Designing a minibinder against an FMN reductase-like protein

Our target was the NADPH-dependent FMN reductase-like domain-containing protein from Thermodesulfobacteriota.

Target sequence: MSKRIVIVHGAPRKKGNTRAVTRLAAEAARREGAVVTEIDVTKLAFSTPGCIGCAQCQQSDTYECTLGDELARSVATLAEYDVIVFSTPLYWWSYSAQLKMFIDRMYSLCKFSDEEGIRSVVSGKTLALIATAGGPMQDNLEVLESQLRNPAAMLGCSFASCLFPDVRMEAGDLKNDPLAAERAQAFGRLLAS

Starting binder: MSYISIQLSKEELKKKAKELYEFAKKEGFKVEVPLSEDKVVEVKSKEELLELAKDGRIRIYLN

Predicted starting complex, target first:
């Protein structure tokens, strides 16, 4: 069976470097036979940004935020995929605000119990990060990376990342850097394998 | 400093280490394990990967 990959686009600029290298990874994964679906977080409707802490998702038998907006439904679809890719620029040591809003709703993908600990509907899947930054890996991109790596472990997921530090170019030009292009394409092949 | 970073649980490492090493070998990539902040060791076999990556952290480098 082909790998089912979802890319959750957190970058607000459609023509920026993050989306450009993410497209290269997606194209490479498709060439390897993966089915790639894309979610643009910036286009999702929501009644309130992020999670409101109501814990209603913990009282239900489903793995879905009970707010019932498009954001909630999109997060719930993550359970349908083998690989879940988050794509974001580094904004102030973290995800874009748009992506963080989506990530906050992932609380609904778990049930927390004193008896059993954490049950996760995404257990066994791969969570992946593609991120770009003007700054370095150390004390910068690695801080962002840890914010997904740590939850991936709690969720019972494998984690992989492809990080692009020291980006000086604008308007999507990173895809024309041969090293960046090969790195993105190799990542796509890895995710599809 | 161009690598793909991977984090696996102990159980996932047992299940996936051989596949991961074979992917890297097929692609012509180096596989390394960070043992500390300053110490990284190149892995020469899938058995060695299981031995060294006790915290589940793996790096795959383009050569």
């Amino acid at each position: 069976m082909s790998k089912r990959i979802v890319i959750v686009h957190g970058a607000p600029r459609k023509k920026g470097n993050t989306r450009a290298v993410t497209r290269l990874a997606a194209e490479a994964a498709r060439r390897e036979g993966a089915v790639v679906t894309e979610i643009d977080v910036t286009k999702l409707a929501f009644s309130t940004p992020g999670c409101i802490g109501c814990a209603q998702c913990q009282q239900s038998d489903t793995y879905e935020c009970t707010l019932g907006d498009e954001l909630a439904r999109s997060v719930a679809t993550l359970a349908e995929y083998d690989v879940i890719v988050f794509s974001t620029p580094l904004y102030w040591w973290s995800y874009s605000a748009q992506l963080k809003m989506f990530i906050d709703r992932m609380y609904s993908l778990c049930k927390f119990s004193d008896e059993e600990g954490i049950r996760s509907v995404v257990s066994g899947k791969t969570l992946a990060l593609i991120a770009t930054a003007g700054g370095p890996m150390q004390d910068n991109l690695e801080v962002l990376e840890s914010q997904l790596r740590n939850p991936a472990a709690m969720l019972g997921c494998s984690f992989a990342s492809c990080l692009f530090p020291d980006v000086r170019m604008e308007a999507g030009d990173l895809k024309n850097d041969p090293l960046a292009a090969e790195r993105a394409q190799a990542f796509g092949r890895l995710l599809a394998s | 400093m161009s690598y793909i970073s991977i984090q696996l649980s102990k159980e996932e490492l047992k299940k996936k280490a051989k596949e991961l090493y074979e992917f890297a070998k097929k692609e012509g990539f180096k596989v390394e394990v960070p043992l500390s902040e300053d110490k990284v060791v190149e892995v020469k076999s899938k058995e060695e990967l299981l031995e060294l990556a006790k915290d589940g952290r793996i790096r795959i480098y383009l050569n």

No binding experiment stood behind this work; the structures and outcomes alike were computed predictions.

1. The binder was altered by F23I, and its predicted grip on the target loosened. In the binder's first helix, Phe23 had rested against the target's Arg189 and Leu190. The variant could not be placed reliably, so we could only infer that a shorter, branched side chain covered that patch less well. The starting design remained the reference, the design to beat.

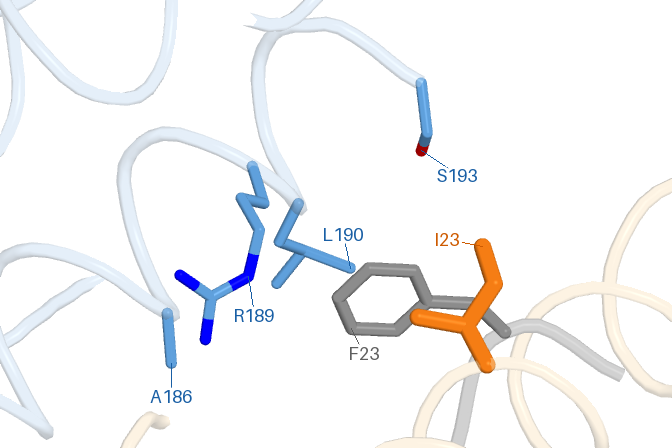
F23I with target Ala186, Arg189, Leu190 and Ser193, showing the old side chain in gray, the new one in orange and target residues in blue. Only one of the repeated predictions is pictured each time, with dashes for its possible hydrogen bonds; the description keeps to bonds found in a majority of the models.

2. Judged against the reference, E12Q conferred improved predicted binding. Glu12, in the same binder helix, had only grazed target Ser158, whereas Gln12 settled against it. Glutamine kept the length but shed the charge, which perhaps allowed a closer approach. Elsewhere, binder Ser5 lost a hydrogen bond to target Glu145, while binder Arg57 no longer sat near the like-charged target Arg149. This variant became the reference.

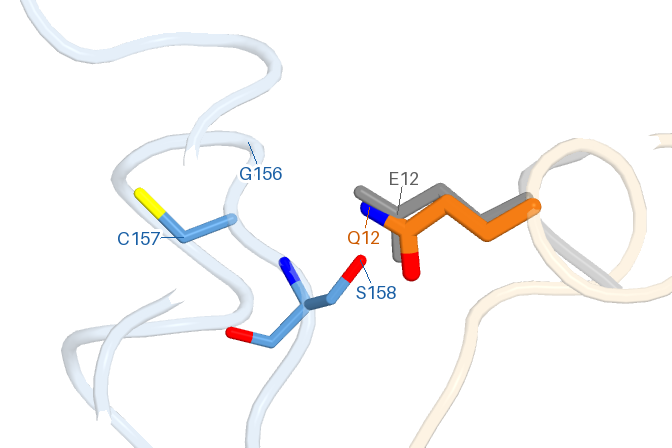
E12Q beside target Gly156, Cys157 and Ser158.

3. Once I6F, Q7S and F23Y were made, the binder was expected to grip more loosely than the reference. On its first strand, Phe6 pressed against target Ala160 and Leu190, which Ile6 had only brushed, and Ser7 kept the backbone hydrogen bond to target Phe159. Binder Tyr23 hydrogen-bonded to the backbone of target Ala186 but gave up Arg189, and binder Lys16 lost its bond to target Ser158. No single substitution could be blamed, and none was kept.

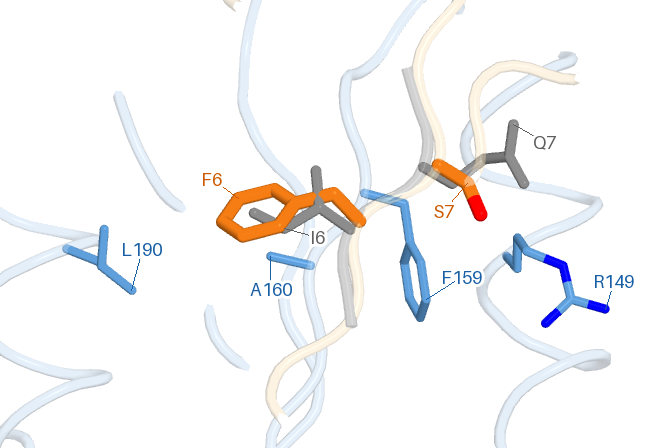
Q7S and I6F with target Arg149, Phe159, Ala160 and Leu190.

4. Next came Q12H with F23D; relative to the reference, predicted binding deteriorated sharply. The old side chains had touched target Ser158 and the Arg189–Leu190 patch, respectively, but the new ones had no dependable placement. Putting a small, charged aspartate where a ring had covered nonpolar surface was a plausible cost, although the histidine might have contributed. Both were discarded.

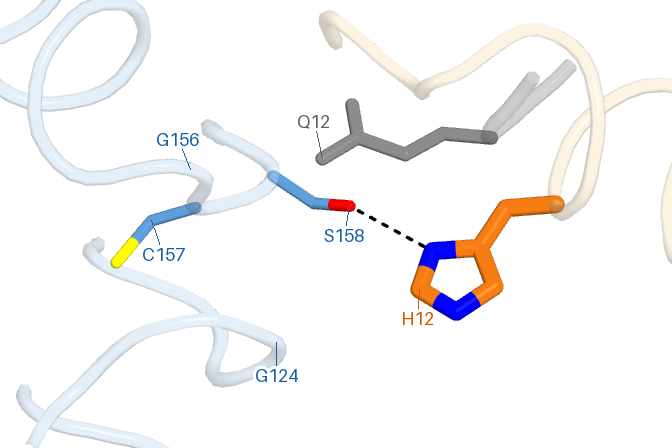
Q12H near target Gly124, Gly156, Cys157 and Ser158.

5. The variant with S2N and Q7Y looked, in the prediction, like a far better binder than the reference. On the binder's first strand, Asn2 preserved serine's hydrogen bond to target Arg183. Tyr7 retained glutamine's contacts with target Arg149 and Phe159, including the backbone bond, and also reached target Glu145, lying against it and hydrogen-bonding to it. Binder Leu62 gained contact with target Ala186. A broad ring with a polar tip seemed well suited to the mixed surface at position 7, though neither substitution was tested alone. Both entered the reference.

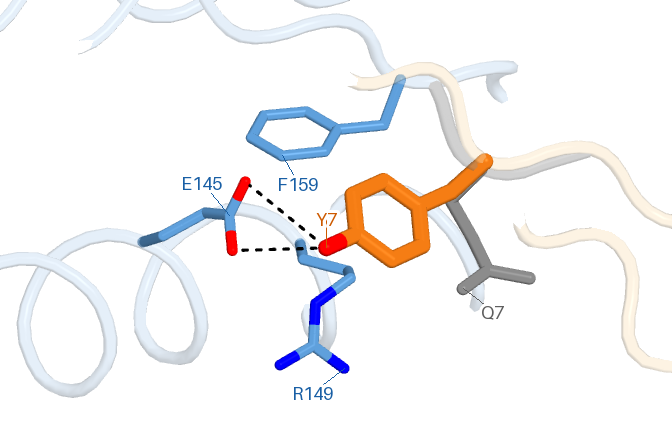
Q7Y with target Glu145, Arg149 and Phe159.

6. The binder was altered by S5V, and its modelled grip loosened greatly. Valine kept this strand position's backbone bond to target Ser161, but binder Tyr7 lost its hold on target Glu145, and binder Lys16 its bond to target Ser158. Binder Arg59 now formed a salt bridge with Glu145, while approaching the target's similarly positive Arg149. Replacing a small hydroxyl-bearing side chain with a branched, nonpolar one apparently disturbed the surrounding polar network. Ser5 stayed.

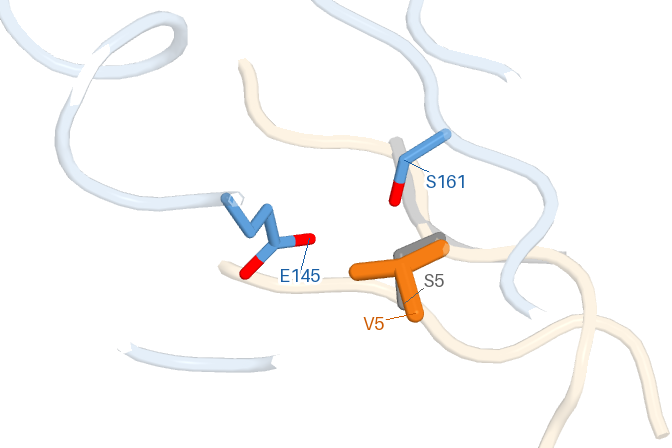
S5V beside target Glu145 and Ser161.

7. Judged against the reference, F23Y with L62F conferred greatly diminished predicted binding. Binder Tyr23 touched target Leu190 but again lost Arg189. Leu62, in the loop at the binder's end, had nestled against target Glu182, Arg183 and Ala186; Phe62 kept only the latter two. Binder Lys16 also lost its bond to target Ser158. Either larger side chain might have fitted the target helix poorly, and neither was retained.

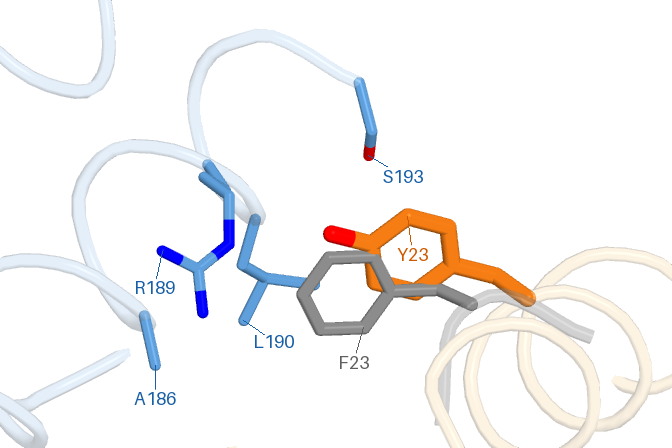
F23Y with target Ala186, Arg189, Leu190 and Ser193.

8. Once E37K was made, the binder was predicted to grip about as tightly as the reference. Neither side chain at this binder loop position made lasting contact with the target, which probably explained why reversing the charge mattered so little. The reference kept Glu37.

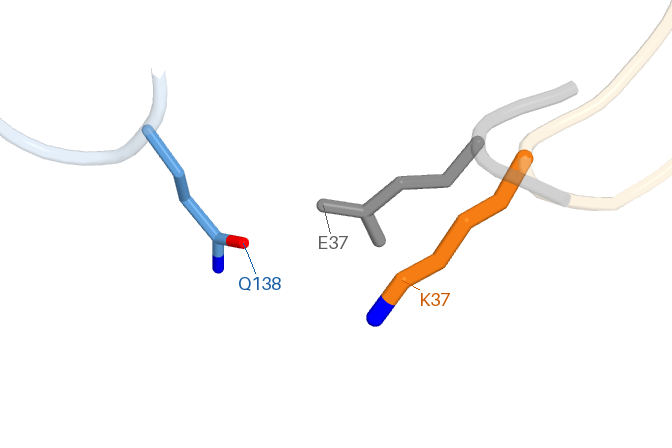
E37K with target Gln138.

9. This round brought Q12Y and L62A; relative to the reference, computed binding deteriorated severely. Binder Tyr12 lay against target Gly124 instead of Ser158, while the short Ala62 merely skimmed target Glu182 and Ala186. Binder Ser9 gained a backbone hydrogen bond to Ser158, but binder Leu8 lost contact there, and Tyr7 let go of target Glu145. Lost packing at either substituted site could have contributed, and the pair was dropped.

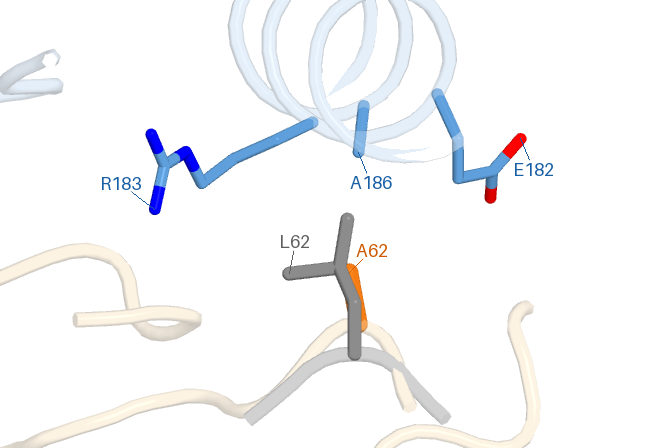
L62A with target Glu182, Arg183 and Ala186.

10. The variant carrying M1E, E32A and L35I looked like a better predicted binder than the reference. Binder Glu1, like methionine before it, scarcely reached target Arg183, and positions 32 and 35 on the binder's second strand had no persistent target contact before or after. The contacts did not explain the gain. All three substitutions passed into the reference.

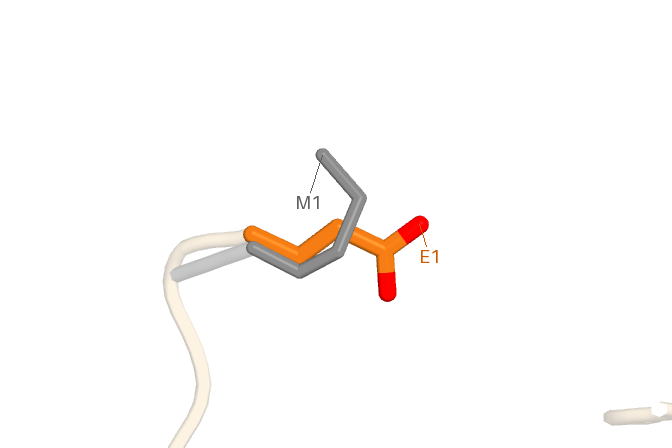
M1E, with no target residue close enough to be drawn.

11. The binder was altered by L62H, and its predicted grip became much looser. His62 still met target Glu182 and Arg183 but lost Ala186, and a new backbone hydrogen bond from binder Glu1 to Arg183 did not compensate. This lone substitution suggested that leucine's branched, nonpolar shape suited that stretch of helix better than a flat, polar ring. Leu62 stayed.

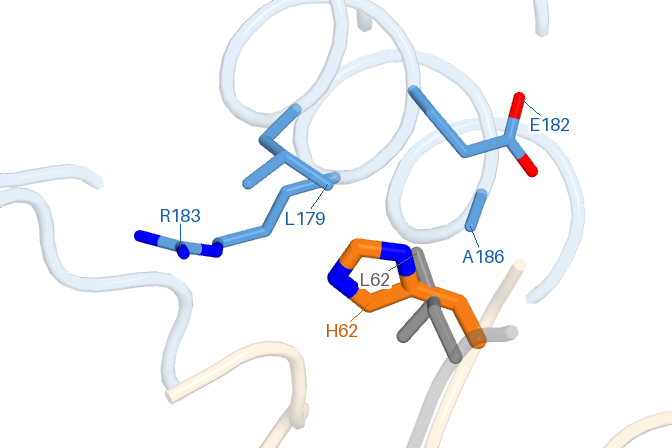
L62H among target Leu179, Glu182, Arg183 and Ala186.

12. Judged against the reference, Q12D conferred essentially no change in predicted binding. Binder Asp12 hydrogen-bonded to target Ser158, where glutamine had simply rested, and binder Ser9 added a backbone bond there. Meanwhile, binder Lys16 lost its bond to that serine, and Tyr7 lost target Glu145. Gains and losses seemingly cancelled, so negative charge at position 12 was tolerable and the Glu145 contact was not indispensable. The reference kept Gln12.

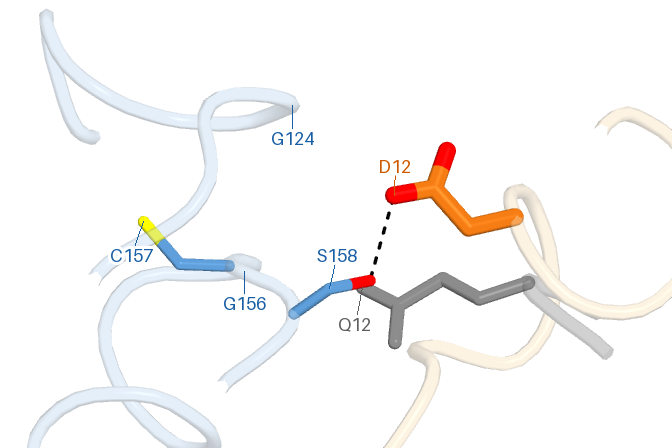
Q12D near target Gly124, Gly156, Cys157 and Ser158.

13. Once L62Y was made, the binder was expected to hold the target far more loosely than the reference did. Yet Tyr62 kept leucine's contacts with target Glu182, Arg183 and Ala186 and added a hydrogen bond to Arg183, while binder Phe23 gained target Ser193. These contacts did not account for the decline; perhaps the bulky ring fitted only with strain. The substitution was rejected.

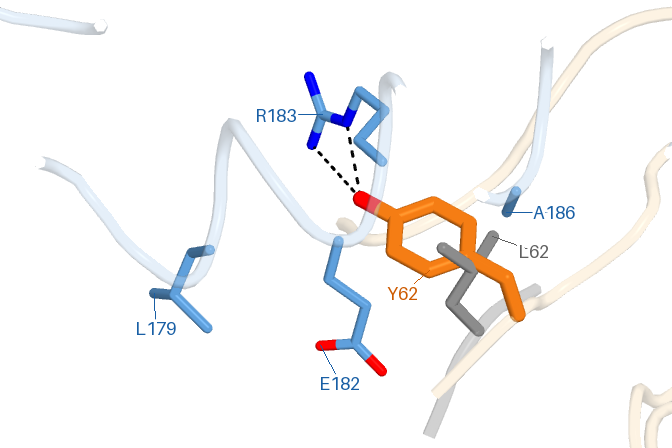
L62Y among target Leu179, Glu182, Arg183 and Ala186.

14. Then came N2E, F23K and E27W; relative to the reference, modelled binding deteriorated. Binder Glu2 turned a hydrogen bond with target Arg183 into a salt bridge. In the binder helix, Lys23 left target Arg189 and Leu190 for Ser193, and Trp27 covered that pair but sacrificed Glu27's salt bridge to Arg189. Leu190 also exchanged binder Ile6 for Ile4 as a partner. The losses along the helix possibly outweighed the gains, and the reference stood.

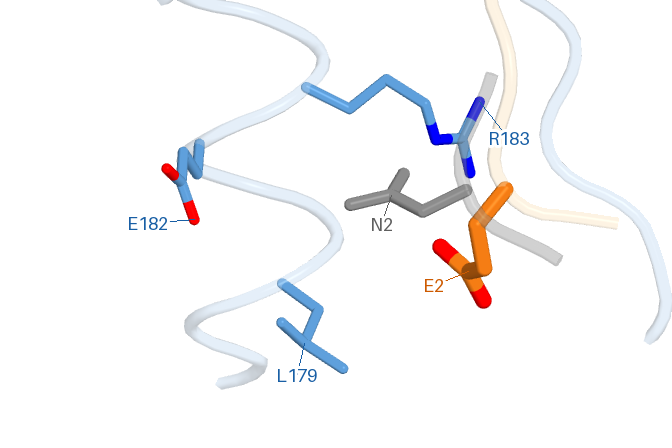
N2E with target Leu179, Glu182 and Arg183.

15. The variant with I6L and F23M looked, by prediction, like a far worse binder than the reference. Binder Leu6 kept target Leu190 and added Ala160, and binder Ile60 also reached Leu190. Met23 retained Leu190 but lost target Arg189. A flexible chain may have been a poor stand-in for the phenyl ring, though losing isoleucine's preference for strands could also have mattered. Neither substitution was kept.

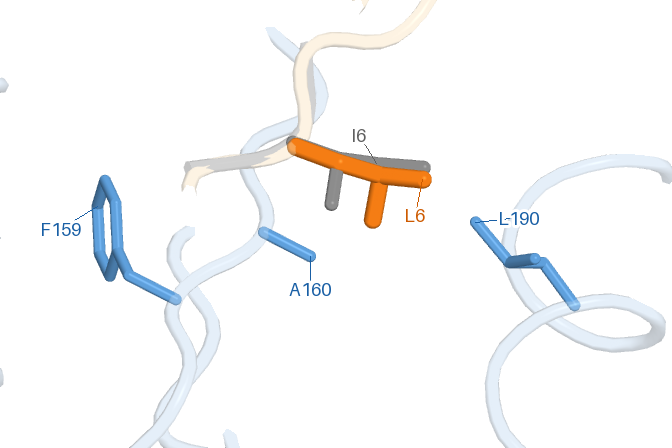
I6L with target Phe159, Ala160 and Leu190.

The best design overall came from round 10. It carried M1E, S2N, Q7Y, E12Q, E32A and L35I, had a confidently modelled interface, and was predicted to bind far better than the starting design.

Final binder: ENYISIYLSKEQLKKKAKELYEFAKKEGFKVAVPISEDKVVEVKSKEELLELAKDGRIRIYLN

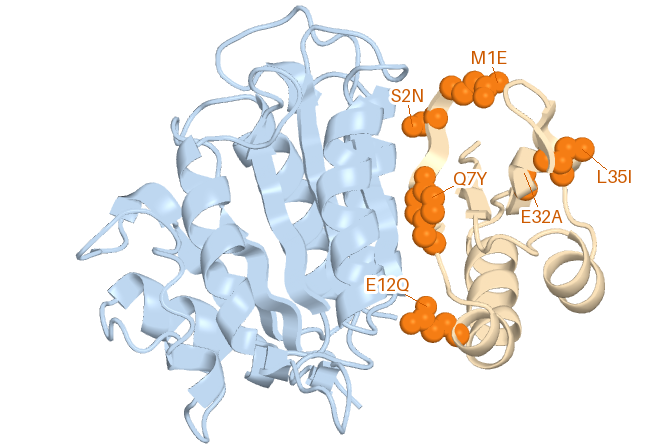
The whole final complex, with the target pale blue, the binder pale orange and side chains that differ from the start as orange spheres.

So what did this target want? The predictions favored a binder strand paired backbone to backbone with the target, through binder positions 5 and 7 to target Ser161 and Phe159. They preferred small, polar serine to valine at 5. They also favored tyrosine at 7, spanning target Glu145, Arg149 and Phe159, together with asparagine at 2, bonded to target Arg183. At binder position 12, glutamine or the shorter aspartate could engage target Ser158, which glutamate had hardly done.

Against the target helix, the favored design placed nonpolar side chains: Ile4, Ile6, Phe23, Phe29 and Leu62, with binder Glu27 countering target Arg189. Leucine at 62 had the clearest support, since histidine and tyrosine each sharply weakened predicted binding on their own. Every variant that replaced Phe23 also fared worse, although only isoleucine was tried alone. The predictions thus argued against rings at 62, valine at 5 and giving up the phenyl ring at 23, and against assuming that an extra hydrogen bond made a better design.